# Editing a nanobody against the toxin RelE

The nanobody covered a largely hydrophobic surface of the addiction module toxin RelE, where the N-terminal loop and first strand met neighbouring helices. CDR1 lay along the N-terminus, CDR2 reached a glutamate on the strand, and CDR3 spanned the strand and helices.

Target sequence: MIYELAFDHRALKEWQKLGHTVREQFKKKLSERLINPRVPAAKLHGHTDRYKIKLRASGYRLVYQVIDEKVVLLVISVGKREGSDVYHMADTR

Starting nanobody: QLQLVESGGGLVQAGGSMRLSCAASRNVARVSMGWHRQAPGKQRELVAKIRRDTTDYADSVKGRFTISRDNTKNTVYLQMNSLKVEDTAVYYCAAYQNMIDLSYWGQGTQVTVSS

Structure prediction before any mutation:
């Protein structure tokens, strides 16, 4: 089952502010996760079915949630890693 | 990985009919699907799109072509009637994630309409 991509409205604003190179790198990763959304090594704890995508070179992170009943991959937050708000912002959403 | 495999193309006389199939390696019921074509020396153009039960067509094929899907077979069809020589092209199946301009493409199938 390929999942439909959706965004939290705040995450969409964060996505739109990304530079082109970072956005294209995330698109490549998302194309894989939309097919196979549950990656054990990327799982986040403390929330139901949340996962991360890391862009090693740029330090950006994307947090998404898998919603099986709607067959949706919901992007929760996008931003820079550690010392950054990406995980904190995801936790409040 | 998502694989899209087109089939059903070939040679047909003008005025004839042909049905193209696009088999997906995954269930694609939740995403938009479509057919594009590329004639020799031209840019690839949209032919038909389907999302759930909503369909949309290029003006050049309205009334002649019908897009449909069978979600139990993960297959999208293009029924082509009243074929014209200008319909000659390679036909490509696509799946879309429009929010991020992401597309998955098949390898294409040749349709040749002879006069």

All structures and binding outcomes here came from prediction, and none was measured. Numbering runs sequentially along each chain and follows no antibody scheme. Each round edited the incumbent, the best design up to that point.

## Round 1: V28T

V28T replaced a CDR1 valine that rested against target I2. The variant scored above the starting design and became the incumbent. Threonine only grazed I2, so the contacts did not explain the gain.

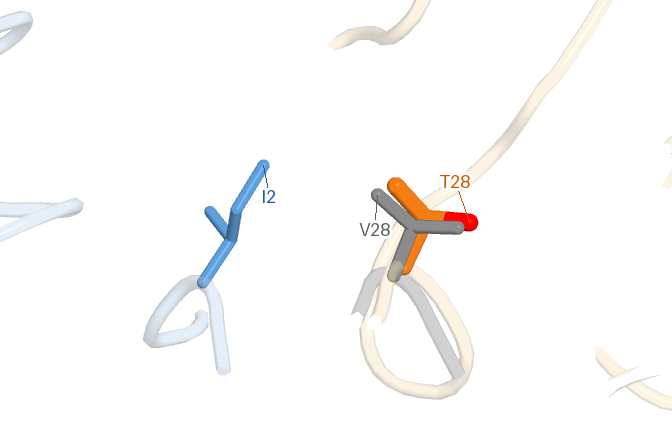
V28T beside target I2, with the old side chain gray, the new one orange and the target's residues blue. In every panel, a dashed line is a polar contact in that particular model; the text follows the consensus of the predictions, so the two can differ.

## Round 2: Q97I

Q97I changed a CDR3 glutamine that hydrogen-bonded to the backbone of target Y3 and L5 and touched L34. The edit was predicted to weaken binding and was dropped. Isoleucine lay against target L5 and L34, while binder M99 lost target L12. A hydrocarbon side chain cannot form hydrogen bonds, and their loss may have gone uncompensated in this design.

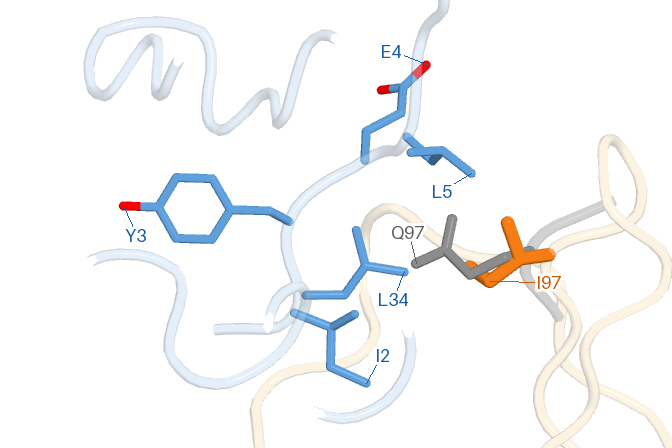
Q97I with target I2, Y3, E4, L5 and L34.

## Round 3: R51K and M99I

R51K altered the CDR2 residue salt-bridged to target E4, and M99I a CDR3 residue touching target F7 and L12. The pair outperformed the incumbent in silico, and both were kept. Lysine preserved the salt bridge, while isoleucine added target L5 to the methionine's contacts. Fuller hydrophobic coverage plausibly helped, though neither edit was tested alone.

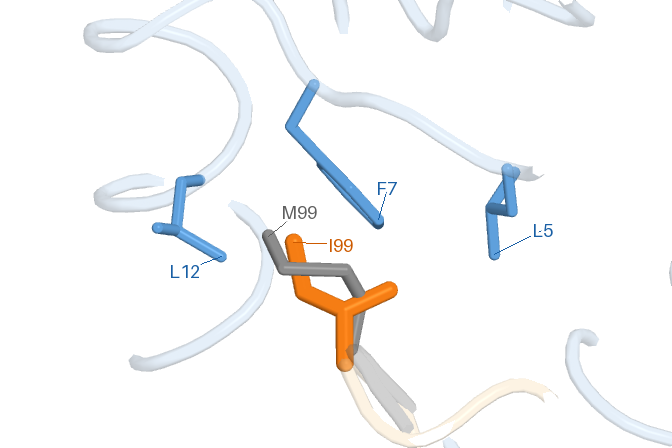
M99I with target L5, F7 and L12.

## Round 4: R30A and Q97I

R30A shortened a CDR1 arginine that touched target V71 and hydrogen-bonded to the K70 backbone. Q97I again replaced the glutamine contacting target Y3, L5 and L34. This design was predicted to bind better and took over as incumbent.

Alanine retained target V71, isoleucine met L5 and L34, and binder V31 gained target E4. Because Q97I had scored lower alone, either R30A outweighed its cost or the changed surroundings, including the round 3 edits, may have suited isoleucine better.

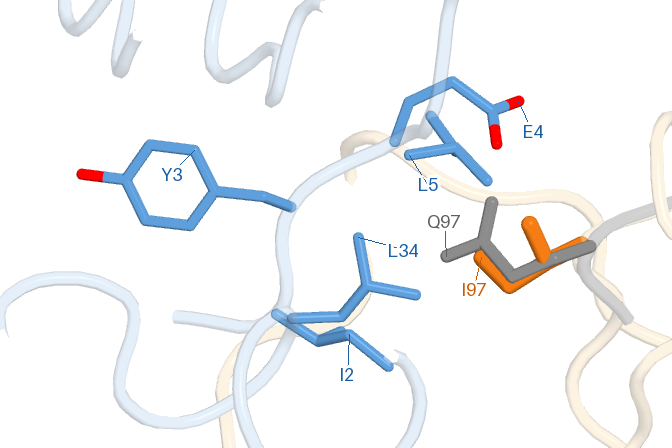
Q97I near target I2 through L5 and L34.

## Round 5: I100D

I100D put a charge on a CDR3 residue nestled among target L5, F7, W15, K27 and L30, with a backbone hydrogen bond to K27. The variant scored far below the incumbent and was discarded. Aspartate held only K27, now with a salt bridge, and nearby contacts rearranged. The ion pair probably could not repay the lost hydrophobic contact or the cost of desolvating a carboxylate.

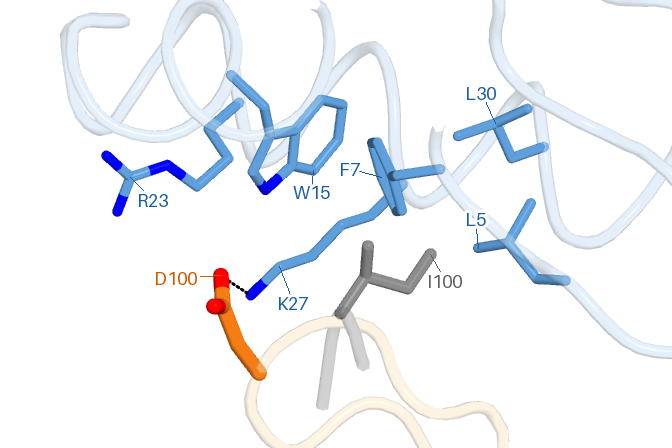
I100D among target L5, F7, W15, R23, K27 and L30.

## Round 6: K51F and L102G

K51F replaced the lysine paired with target E4, and L102G removed a side chain touching target S31. Together they were predicted to weaken binding greatly, and neither was kept. The nanobody could not be placed reliably. Losing the charge or loosening CDR3 with glycine could each have been responsible.

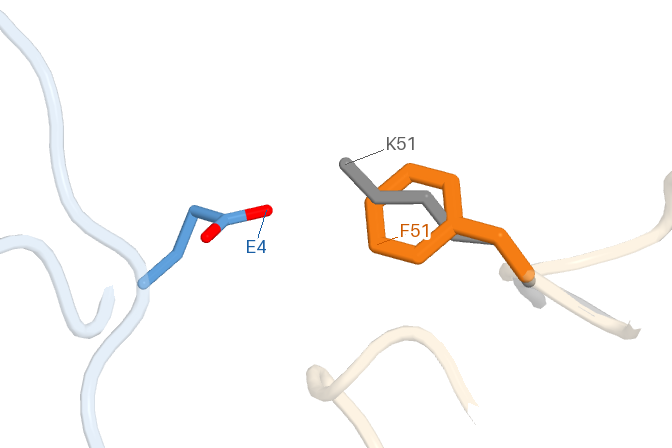
K51F near target E4, with the variant overlaid on the earlier design's pose.

## Round 7: A30F and Y104L

A30F enlarged the alanine beside target V71. Y104L replaced a CDR3 tyrosine that lay against target I2, S31 and I35 and hydrogen-bonded to the S31 backbone. The variant heavily underperformed in silico, so the incumbent stayed. Phenylalanine reached target M1 as well as V71, but leucine found no lasting contact. The missing tyrosine was the likelier cause, although the pairing left that open.

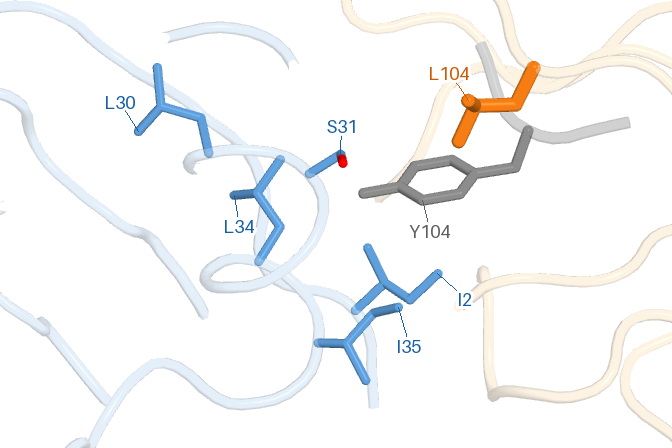
Y104L with target I2, L30, S31, L34 and I35.

## Round 8: Y104V

Y104V changed only the tyrosine spanning target I2, S31 and I35. The design was predicted to bind far worse and was set aside. No dependable binding geometry emerged. Valine presumably lacked both the ring's reach and the hydroxyl's ability to hydrogen-bond.

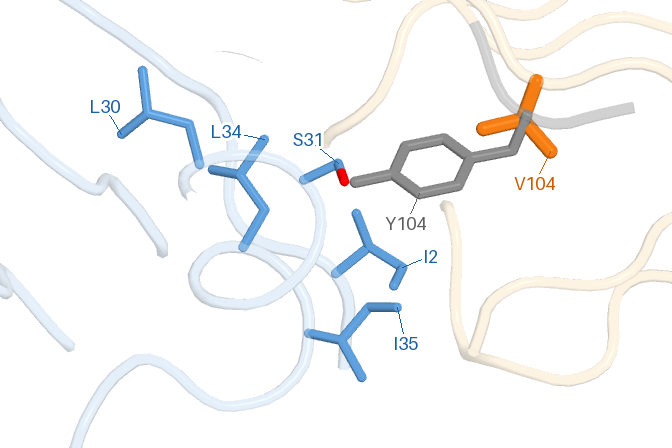
Y104V beside target I2, S31, L34 and I35.

## Round 9: Y96A and I100M

Y96A trimmed a CDR3 tyrosine that just brushed target E4, and I100M replaced the isoleucine among target L5, F7, W15, K27 and L30. Scoring far below the incumbent, the pair was rejected. Alanine made no stable contact, and methionine gained target S31 but lost F7 and W15. This suggested that shape mattered at position 100 as well as hydrophobicity, though Y96A may have contributed.

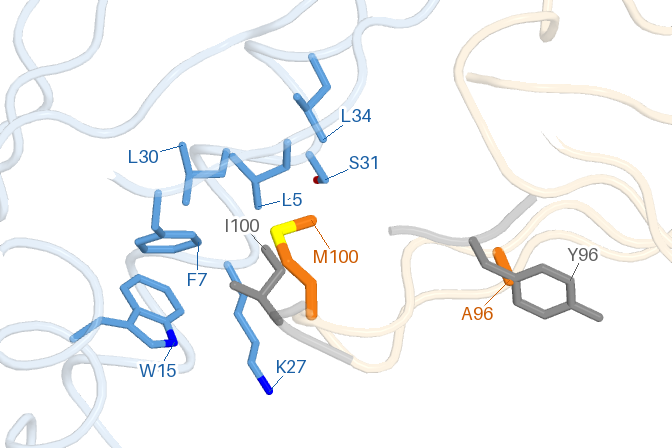
I100M and Y96A with target L5, F7, W15, K27, L30 and S31.

## Round 10: A30N and Y104M

A30N introduced an amide beside target V71, and Y104M replaced the tyrosine on target I2, S31 and I35. By the model, the variant was less likely to bind, and the incumbent remained. Asparagine only skimmed target M1, I2, E4 and V71, methionine had no persistent partner, and binder L102 lost target S31. A flexible chain seemed a poor substitute for the ring, but its effect was not isolated.

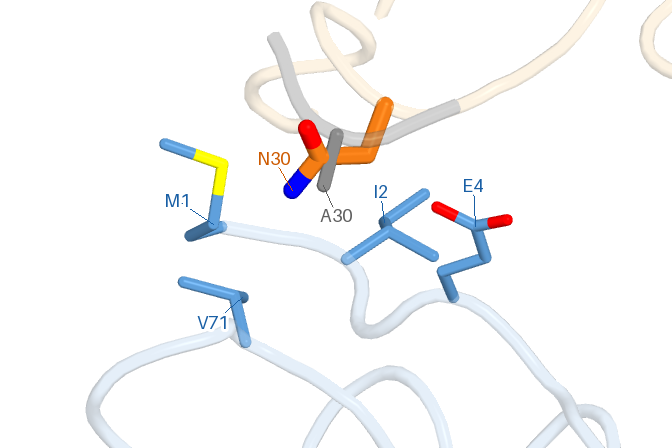
A30N with target M1, I2, E4 and V71.

## Round 11: I97V

I97V took one carbon from the side chain touching target L5 and L34. It underperformed the incumbent in silico and was not retained. Valine reached the same residues, so no lost partner explained the result. It may have filled the space less snugly.

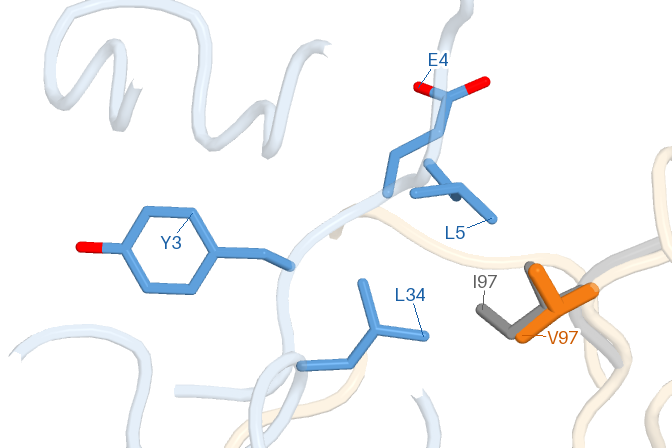
I97V with target Y3, E4, L5 and L34.

## Round 12: D101W

D101W replaced a CDR3 aspartate linked to target K27 by a backbone hydrogen bond. The edit was predicted to weaken binding sharply and was dropped. The modelled placement became uncertain. The bulky indole might have distorted the loop, or the negative charge might have been useful near K27.

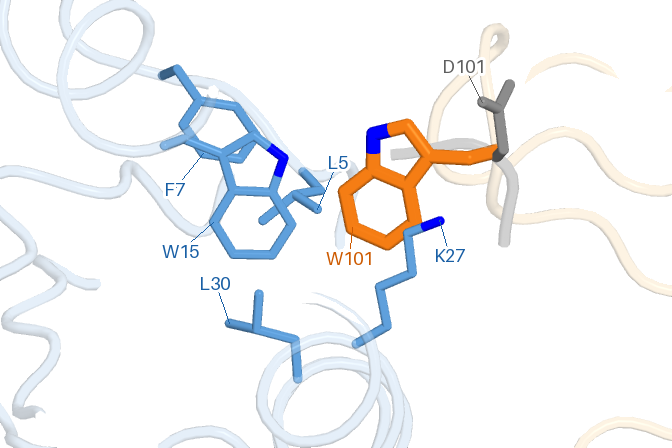
D101W with target L5, F7, W15, K27 and L30.

## Round 13: I99V

I99V shortened the isoleucine against target L5, F7 and L12. The variant scored below the incumbent, which stayed in place. Valine kept L5 and F7 but lost L12, suggesting that the extra carbon supplied useful reach.

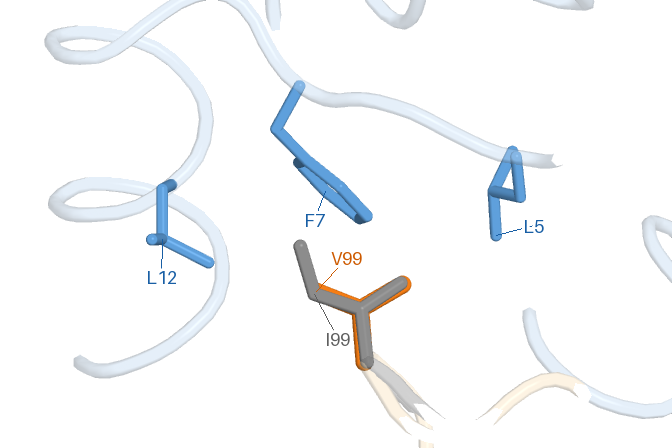
I99V beside target L5, F7 and L12.

## Round 14: V31L and L102D

V31L lengthened a CDR1 valine touching target I2 and E4, while L102D placed an acid where leucine met target S31. The model rated this design much less likely to bind, and it was discarded. The new leucine kept only I2, and aspartate made no sustained contact. Binder I100 also lost target L30, and binder D101 its bond to target K27. A disturbed CDR3 was a plausible cause, though the edits could not be separated.

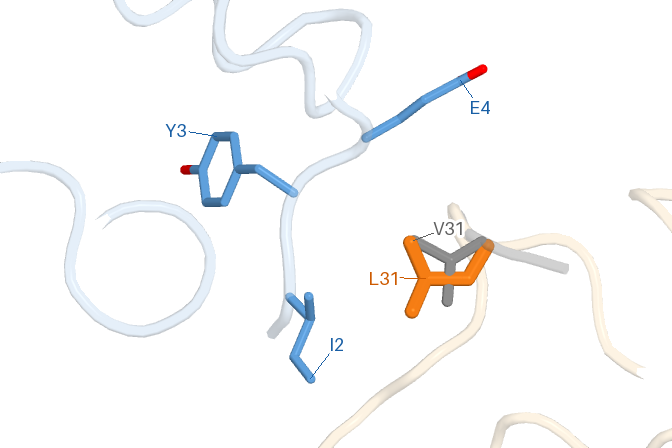
V31L with target I2, Y3 and E4.

## Round 15: Y96M

Y96M replaced the tyrosine in glancing contact with target E4. It was predicted to strengthen binding and was carried forward. Methionine had no regular contact with RelE, and binder R26 lost target I35, so the contacts did not account for the gain. An indirect effect on the shape of CDR3 was possible.

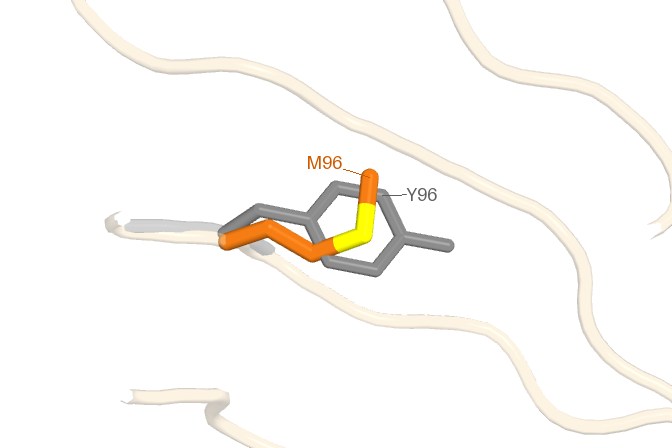
Y96M, with no target residue near enough to be drawn.

## Round 16: I99L and L102I

I99L and L102I swapped isomers at positions touching target L5, F7 and L12, and target S31, respectively. The pair was predicted to bind worse and was not adopted. Binder I102 added target K27, but binder L99 retained only F7, and binder I100 lost target L30. Moving the side-chain branches probably spoiled the fit on the hydrophobic patch, with each edit's share unknown.

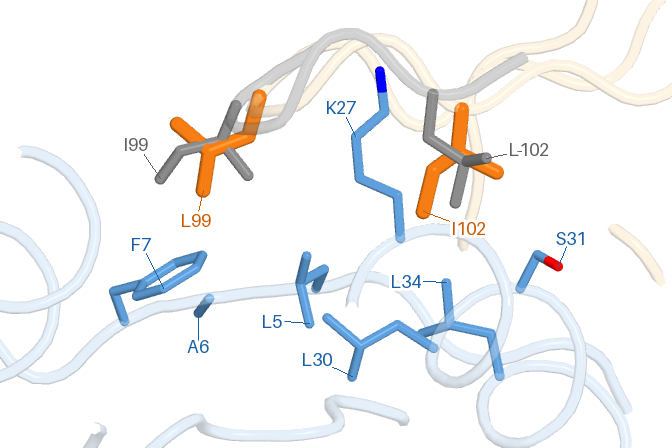
L102I and I99L with target L5, F7, K27, L30 and S31.

## Round 17: I99Y

I99Y put an aromatic ring in place of the isoleucine on target L5, F7 and L12. It scored below the incumbent and was rejected. Tyrosine kept those partners and added A6, but binder Y104 no longer lay against target S31 and I35, and binder V31 lost target E4. The larger ring may have gained local contact by shifting the rest of the interface.

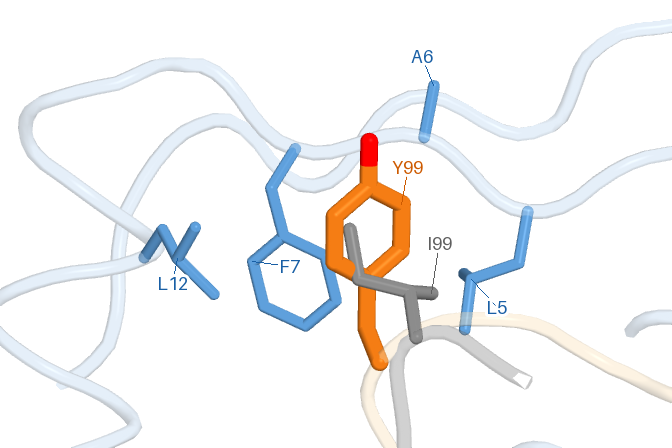
I99Y with target L5, A6, F7 and L12.

## Round 18: Y104K

Y104K substituted lysine for the tyrosine contacting target I2, S31 and I35. The variant underperformed by a wide margin in silico, leaving the incumbent unchanged. No trustworthy complex was obtained. A flexible, charged chain was probably ill suited to a site flanked by the target's isoleucines.

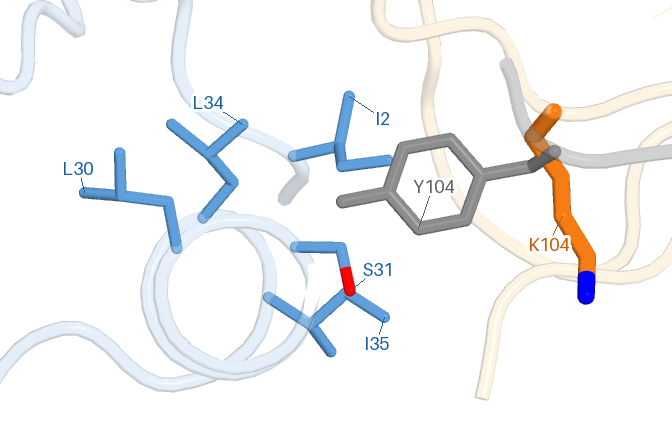
Y104K near target I2, L30, S31, L34 and I35.

## The resulting design

The best design came from round 15 and carried V28T, R30A, R51K, Y96M, Q97I and M99I. It scored far above the starting nanobody, and its interface was predicted with confidence.

Final sequence: QLQLVESGGGLVQAGGSMRLSCAASRNTAAVSMGWHRQAPGKQRELVAKIKRDTTDYADSVKGRFTISRDNTKNTVYLQMNSLKVEDTAVYYCAAMINIIDLSYWGQGTQVTVSS

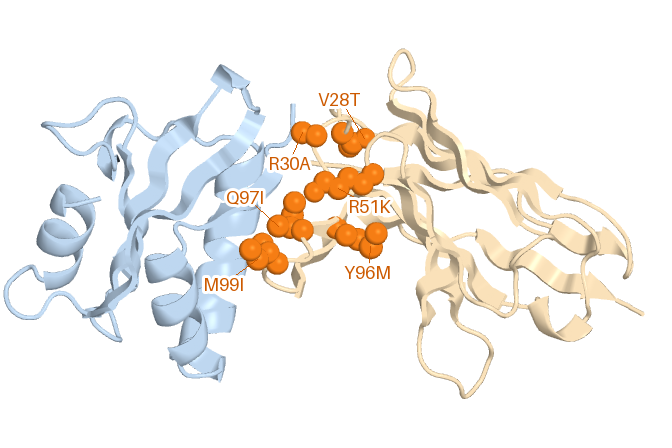
The whole final complex, with RelE pale blue, the nanobody pale orange and the side chains that differ from the start as orange spheres.

## What RelE wanted from a binder

The predictions favored a closely fitted, hydrophobic CDR3. At its centre, binder I100 covered target L5, F7, W15, K27 and L30, while binder Y104 spanned target I2, S31 and I35 and bonded to the S31 backbone. Isoleucine also outscored valine at position 97, and both valine and tyrosine at 99. Binder D101 and L102 met the helix at target K27 and S31, and methionine was preferred to tyrosine at 96 despite lacking a stable contact.

Around this core, the favored design had a backbone hydrogen bond between binder N27 and target I2, small CDR1 side chains in T28, A30 and V31, and a positive charge at 51 facing target E4.

The predictions argued against replacing Y104, putting an acid at 100, or adding aromatic bulk at 99 or 101. Glycine or aspartate at 102, methionine at 100 and phenylalanine at 51 also looked risky, although each was tried only alongside another edit.